The target is a DUF1027 domain-containing protein from Mycoplasmatota.

Target sequence: MIIETQFGNFTLIDQTKDAFDIVKFQERYVPETFDKYDYIVGDVASDLLRIKGFFDNTKEKRNLKTIPDYINETCNFACGYFILKRIK

Starting nanobody, numbered sequentially along the chain: QVQLVESGGGVVQAGGSLRLSCAASGSTFSTSSLAWYRQAPGNVRRLVAAIYADIELENYEDSVRGRFTISRDNAENTVSLQMNSLKPEDTAIYYCNVRRIVSPGKSQKESWGQGTQVTVSS

The predicted pose of the binder on its target:
């Protein structure tokens, strides 16, 4: 599913517990921080959204292959999460 | 509407192997994420493994990494969980889950199987 935002377009790859809210995502998005990333992963705990950027290039420390570790470390039990892929 | 039928559960001794299978009918897997969850008595349901359809990425819970393998068979419309080196701590009801992404502003469509019991004896 394509998500159109003021910061570009994304594919919503996955979400749990209806975690993706476009308004909250746009409130958290800081262009200087996130424009460089190919993937954005969000987690929602206690009604607070946190987003983290990941590169497609696996030579970078935070890359696509490290998304599972992030989710497992930050979003256990009742936490919802989502995965966005930037559309170039 | 997706219907999910799980199979392959049972009783096995520690160190053994089982293969769970989940067959989907009545719909397609086209943009779905596929997952296995488990729930032990007195605990919440937790993720075991997931496949994300649009990217080459699998997620495994730390305690099963290296022992369990999630896989998809598009021709048979099934998702499987190969479970090796089973431990008593793996005893739980295992649930198949399919998540379909829908239009913005609508609730996600989610399907669950009825669950299959896996019991690992020492």
């Amino acid at each position: 599913m394509i998500i159109e935002t003021q910061f570009g377009n994304f594919t919503l790859i996955d979400q749990t517990k209806d975690a993706f809210d476009i308004v909250k995502f746009q409130e958290r998005y800081v262009p200087e921080t996130f424009d460089k990333y190919d993937y954005i992963v969000g987690d929602v705990a206690s009604d607070l959204l946190r987003i983290k950027g990941f590169f497609d290039n696996t030579k970078e420390k935070r890359n696509l292959k490290t998304i599972p570790d992030y989710i497992n470390e930050t979003c256990n039990f009742a936490c919802g999460y989502f995965i966005l892929k930037r559309i170039k | 509407q997706v219907q999910l039928v799980e199979s392959g559960g049972g009783v096995v001794q520690a160190g053994g192997s089982l293969r769970l299978s989940c067959a989907a009918s009545g719909s397609t897997f086209s943009t779905s994420s596929l997952a296995w969850y488990r729930q032990a008595p007195g605990n919440v349901r937790r993720l075991v493994a997931a496949i994300y359809a649009d990217i080459e990425l699998e997620n495994y819970e730390d305690s099963v990494r290296g022992r369990f393998t999630i896989s998809r068979d598009n021709a048979e419309n099934t998702v499987s969980l190969q479970m090796n080196s089973l431990k008593p701590e793996d005893t739980a009801i295992y649930y198949c889950n399919v998540r379909r992404i829908v239009s913005p502003g609508k609730s996600q469509k989610e399907s669950w199987g009825q669950g299959t019991q896996v019991t690992v004896s020492s």

All structures and effects on binding described here are computed predictions, not measurements.

The first variant makes two substitutions in the binder's CDR2, I55L and N59L. I55 rests against target I13, while N59 touches target P68 and hydrogen-bonds to target N72. The variant is predicted to be a far better binder and becomes the parent sequence. L55 now reaches target I13, Y39 and K85, and L59 lies against L64 and P68 in the target's helical region. The binder shifts, bringing its framework residues R46 and L47 onto target N72, with L47 also meeting P68. Burying more nonpolar surface may explain the gain, though this variant alone cannot apportion the credit.

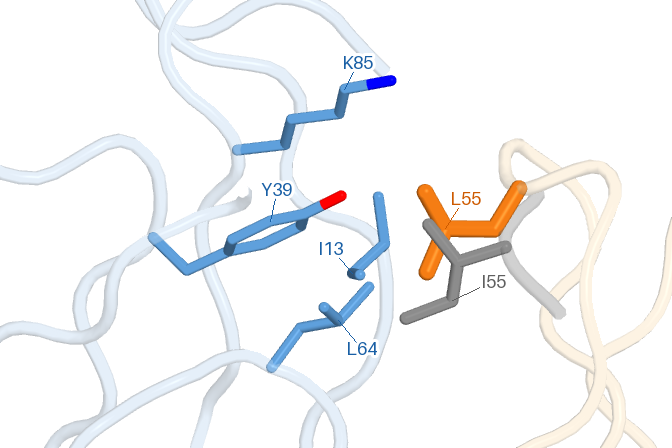
Binder I55L, with the old side chain in gray, the new one in orange, and target I13, Y39, L64 and K85 in blue. Each close-up shows one of several predicted models, with close polar atoms joined by dashes; the description keeps to bonds found in a majority of the models.

Y52G and L55V both alter CDR2. In the parent, Y52 contacts target D14 and I83, and L55 contacts target I13, Y39 and K85. The modelled complex is far looser, and the parent sequence stands. G52 only grazes target I13, and V55 finds no lasting partner. Binder A53 gains a backbone hydrogen bond with target I13, but this apparently cannot repay the loss of side-chain bulk against the target's strands.

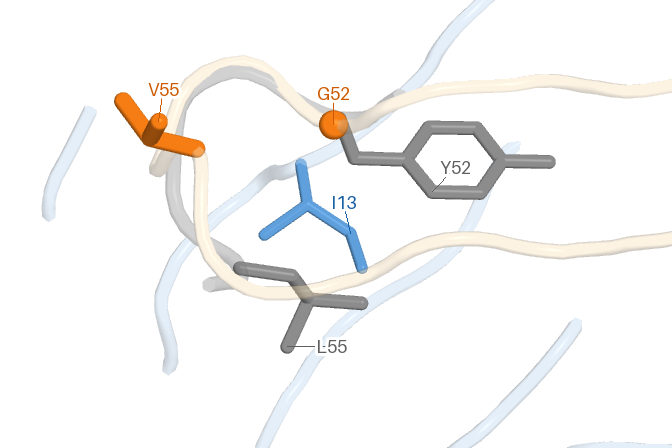
Binder Y52G and L55V near target I13, with the old binder superimposed on the new pose.

The next variant pairs L59I with P104M in CDR3. L59 sits against target L64 and P68, and P104 against target M1. The predicted grip on the target is much looser, so neither substitution is kept. M104 still touches M1, whereas I59 keeps P68 but loses L64. That lost contact is a plausible cause, although the proline has been replaced at the same time.

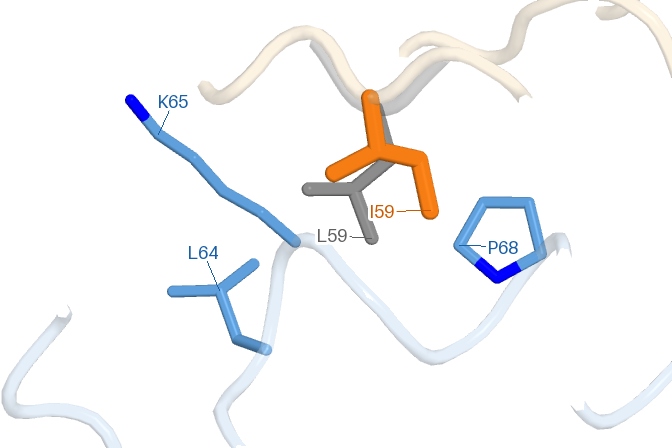
Binder L59I beside target L64, K65 and P68.

L55I returns isoleucine to a position where leucine touches target I13, Y39 and K85. The interface is predicted to improve, and this variant becomes the parent sequence. I55 retains I13 and Y39 but gives up K85, so the contacts do not explain the improvement. The comparison is nevertheless useful: the parent now differs from the start only by N59L, which therefore accounts for the gain so far.

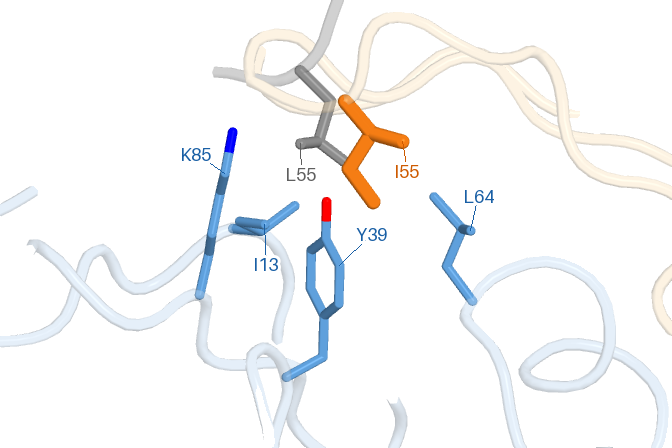
Binder L55I among target I13, Y39, L64 and K85.

L59F puts an aromatic ring in place of the leucine lying against target L64 and P68. Computed binding is far weaker, and leucine stays. F59 touches target I67 and P68 but not L64, and the salt bridge from binder R65 to target D69 disappears. The larger, rigid ring probably fits this helical surface poorly, despite being nonpolar.

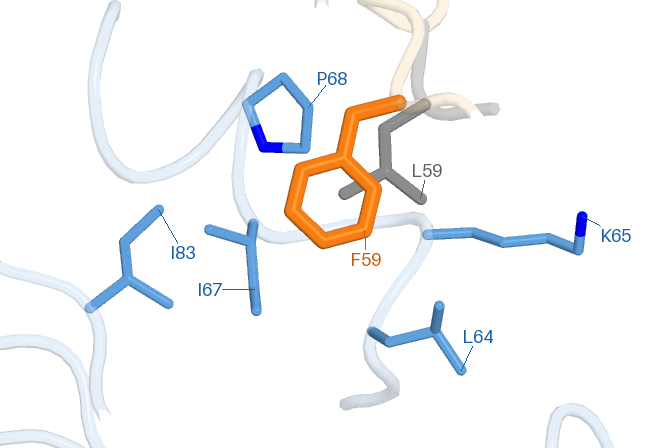
Binder L59F with target L64, K65, I67, P68 and I83.

L59N is next combined with S107R. L59 contacts target L64 and P68, while S107 in CDR3 hydrogen-bonds to target D18. The prediction is far worse, and the parent is retained. N59 bonds to target N72 but leaves L64, and the binder shifts, losing framework contacts with target N72, F77 and Y81. R107 makes no stable contact, although its charge complements D18. Either substitution could contribute to the decline.

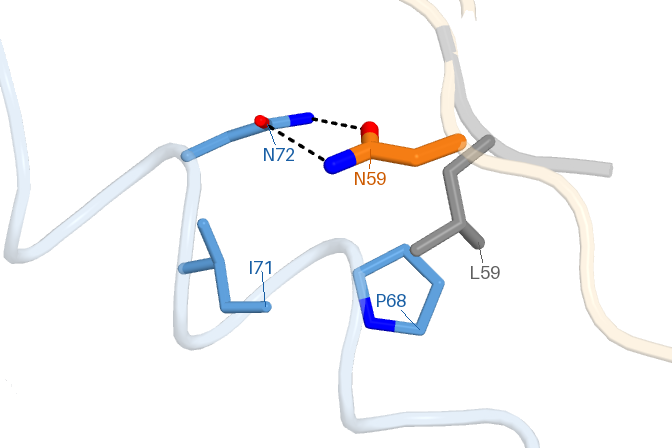
Binder L59N near target P68, I71 and N72, with the old binder superimposed on the new pose.

P104S replaces the CDR3 proline that rests on target M1 and I3. The variant is expected to bind about as well as the parent and is not adopted. S104 has no persistent contact with the target, which suggests that neither the proline's rigidity nor its contact with the target's N-terminus contributes much.

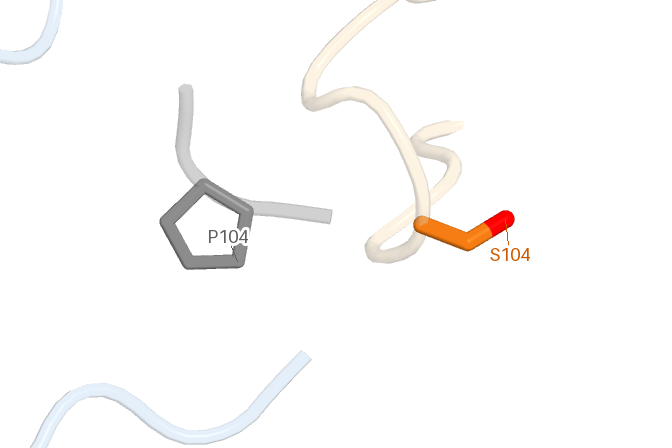
Binder P104S, with the old binder superimposed on the new pose and no target residue near enough to draw.

S103R and K106G change two peripheral CDR3 residues. S103 brushes target M1 and Q15, and K106 brushes target Q15 and D18. The modelled complex is about as tight as before, and the parent stands. R103 only skims target M1 and I2. The G106 backbone gains a hydrogen bond to target Q15 while binder Q108 loses its bond to that residue, so the changes may simply offset each other.

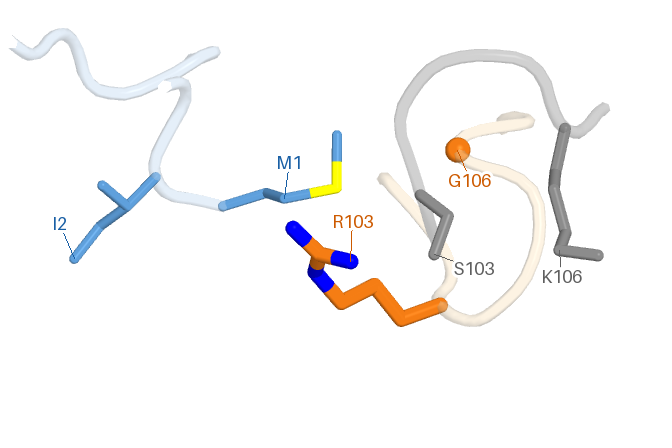
Binder S103R and K106G with target M1 and I2.

L59I, now on its own, exchanges the leucine against target L64 and P68 for its isomer. The predicted grip is far looser, and the substitution is discarded. I59 again touches P68 without L64. Since the two side chains have the same size and similar hydrophobicity, shape is the likely explanation: isoleucine branches next to the backbone, whereas leucine branches one carbon farther out and can apparently span both target residues.

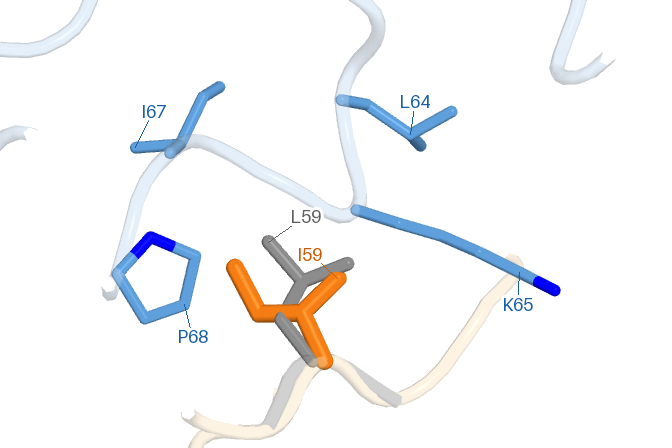
Binder L59I with target L64, K65, I67 and P68.

Another variant joins L59N to K106G. L59 lies on target L64 and P68, and K106 makes only glancing contact with target Q15 and D18. The computed interface is much poorer, leaving the parent unchanged. G106 bonds through its backbone to Q15. N59 trades L64 for a hydrogen bond to target N72, and binder Y37, R46 and L47 lose contacts. Because K106G was tolerated alongside S103R, the asparagine is probably responsible.

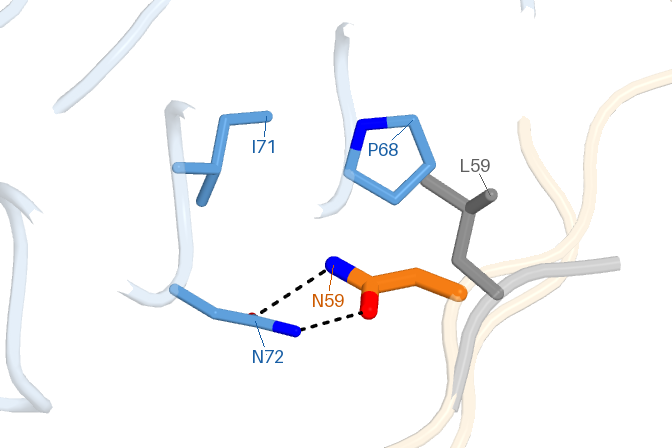
Binder L59N beside target P68, I71 and N72, with the old binder overlaid on the new pose.

I55Y and R99F introduce two aromatic side chains. I55 touches target I13 and Y39. R99, in CDR3, forms a salt bridge with target D14, lies against T16 and hydrogen-bonds to Y81. Predicted binding is far weaker, and both substitutions are dropped. No reliable binding arrangement emerges, so new contacts cannot be assigned. Phenylalanine cannot supply arginine's polar interactions, but crowding by the tyrosine could also matter.

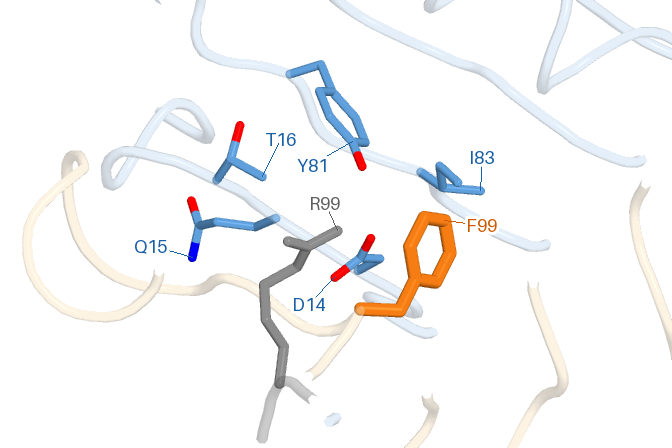
Binder R99F, overlaid on the earlier design's pose, with target D14, Q15, T16, Y81 and I83.

S103V and S107L make two CDR3 serines nonpolar. S103 lightly touches target M1 and Q15, and S107 hydrogen-bonds to target D18. The prediction is worse, and the serines stay. V103 barely reaches M1, while L107 lies against D18 without a hydrogen bond. Offering a carboxylate a hydrocarbon in place of a hydroxyl is a likely cost, though the two substitutions are not separated.

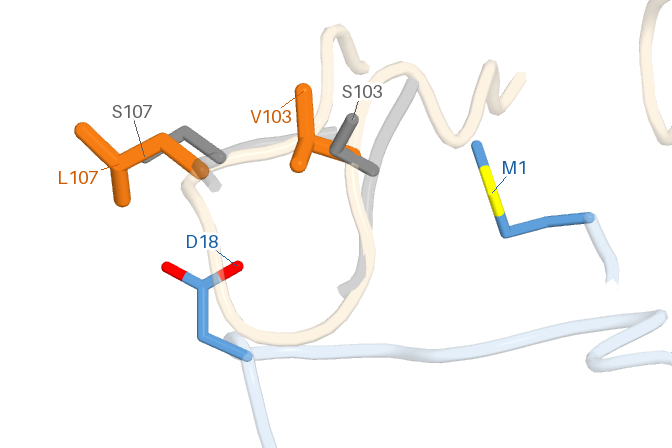
Binder S103V and S107L with target M1 and D18.

R99L changes only the arginine that engages target D14, T16 and Y81. The variant is predicted to be a far poorer binder and is set aside. It cannot be placed on the target with confidence. Here the loss belongs to position 99 alone, presumably because leucine provides neither the charge for D14 nor the hydrogen bond for Y81.

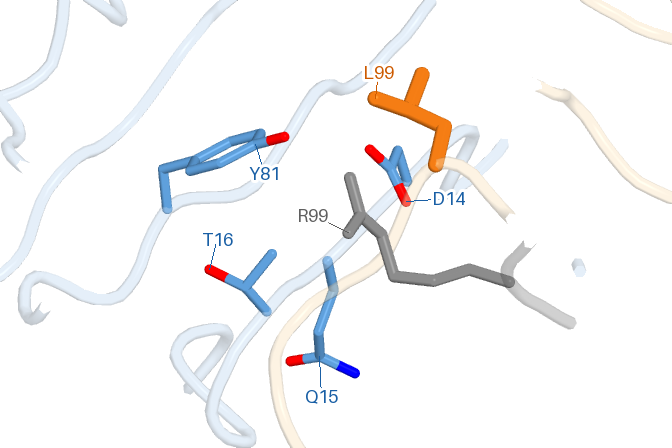
Binder R99L, overlaid on the earlier design's pose, with target D14, Q15, T16 and Y81.

I101V shortens a CDR3 side chain that lies along target L12, D14 and Q15. The modelled complex is essentially as tight as before, and the parent is kept. V101 holds L12 and D14 but loses Q15, while binder S33 gains a hydrogen bond to the backbone of target I13. The smaller branched residue seems to cover enough of this strand.

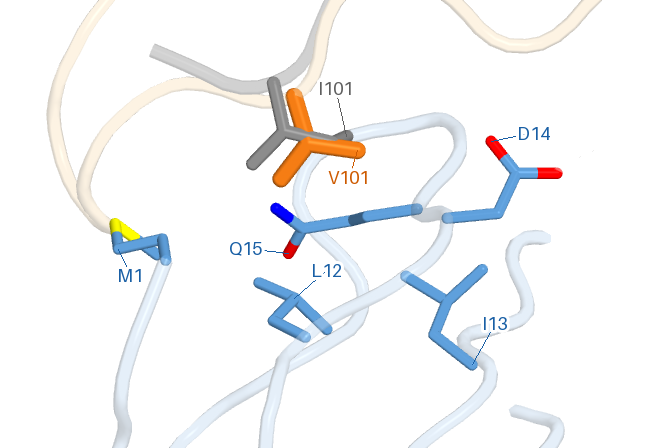
Binder I101V with target M1, L12, I13, D14 and Q15.

S32Y in CDR1 is paired with R99H. S32 just reaches target I13, and R99 engages target D14, T16 and Y81. The predicted grip is looser, so the parent stands. Y32 finds no steady partner. H99 hydrogen-bonds to D14 and the backbone of target Q15, but lacks the salt bridge and the bond to Y81. Histidine, shorter and mostly uncharged, may replace only part of arginine's function, although an effect of Y32 cannot be excluded.

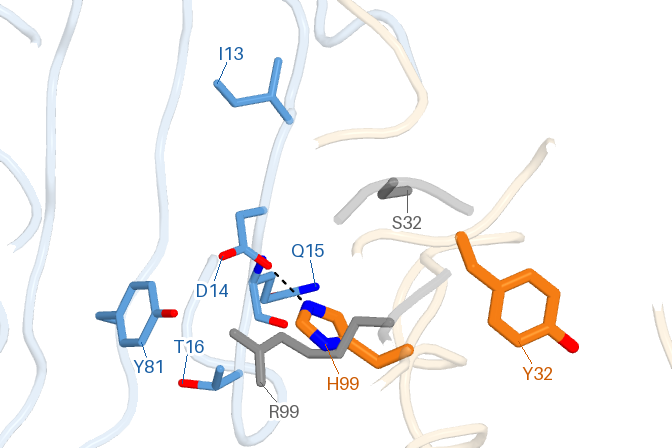
Binder S32Y and R99H with target I13, D14, Q15, T16 and Y81.

S32L and D54N alter two binder residues near target I13. S32 grazes it, while D54 rests on it and makes a backbone hydrogen bond to target K85. The computed interface is about as good as the parent's, and neither substitution is carried forward. L32 makes no lasting contact, N54 bonds to the backbone of target L12, and binder Y37 loses its bond to target Y81. The negative charge at position 54 appears dispensable.

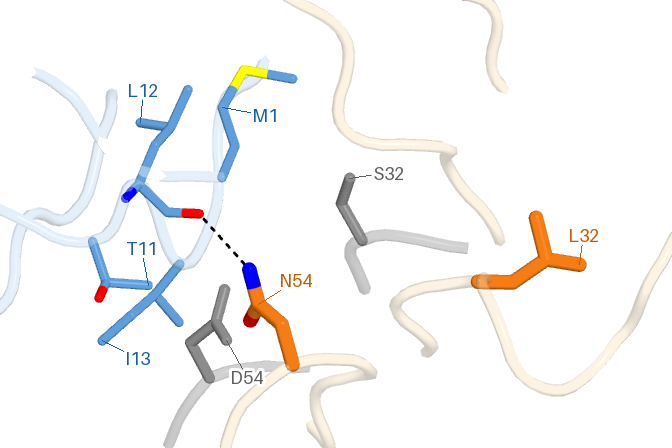
Binder S32L and D54N near target M1, T11, L12 and I13, with the old binder overlaid on the new pose.

I55M is combined with R99G. I55 contacts target I13 and Y39, and R99 contacts target D14, T16 and Y81. Binding is expected to be far weaker, and the parent remains. The prediction settles on no dependable arrangement of the two proteins. Given the result for R99L, losing the arginine is probably sufficient, and little can be inferred about methionine at position 55.

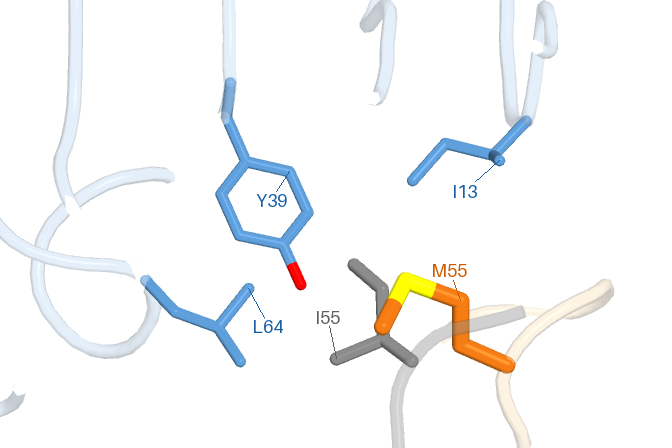
Binder I55M with target I13, Y39 and L64.

S33R and P104G change CDR1 and CDR3 together. S33 lightly touches target D14, and P104 rests on target M1 and I3. The prediction is far worse, and neither is kept. R33 forms a salt bridge with D14, G104 scarcely meets M1, and binder Y37 loses its bond to target Y81. A second arginine may crowd a site already served by binder R99, or glycine may loosen the loop more than serine did.

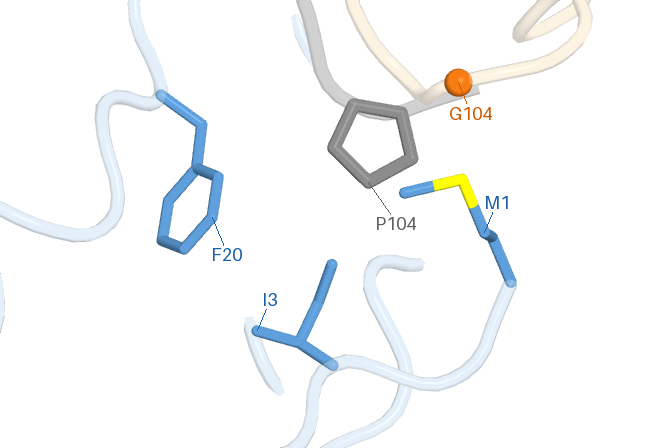
Binder P104G with target M1, I3 and F20.

The best design overall carries N59L alone and is predicted to bind far better than the starting nanobody, with a confidently modelled interface.

Final sequence: QVQLVESGGGVVQAGGSLRLSCAASGSTFSTSSLAWYRQAPGNVRRLVAAIYADIELELYEDSVRGRFTISRDNAENTVSLQMNSLKPEDTAIYYCNVRRIVSPGKSQKESWGQGTQVTVSS

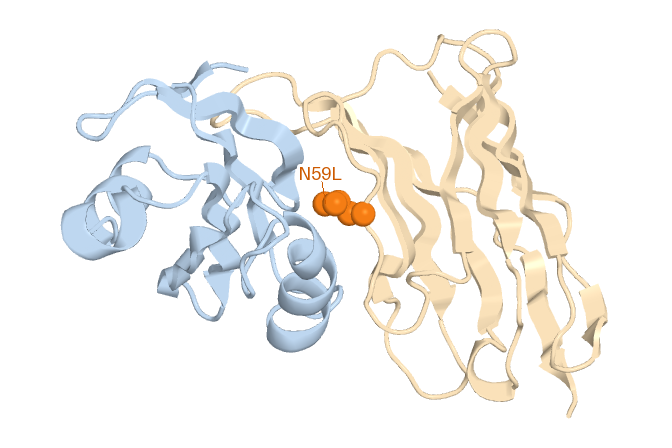
The final complex, with the target in pale blue, the binder in pale orange and the side chain that differs from the start as orange spheres.

The predictions favor a binder that engages both the target's helical region and its strands. On the helical side, they favor leucine at binder position 59, spanning target L64 and P68, accompanied by framework contacts from R46, L47 and R65. Asparagine, isoleucine and phenylalanine all fare much worse there, so shape appears to matter as well as hydrophobicity.

On the strands, they favor arginine at binder position 99, paired with target D14 and Y81, and isoleucine over leucine at position 55, against target I13 and Y39. Paired substitutions suggest, less firmly, keeping the binder's aromatic Y52 and a hydrogen-bonding residue at 107 for target D18. Binder positions 32, 54, 101, 103, 104 and 106 each tolerate some change without predicted gain. The changes to avoid are reshaping L59, replacing R99 and stripping bulk from positions 52 and 55 together, and a new hydrogen bond or salt bridge should always be weighed against the contacts lost with it.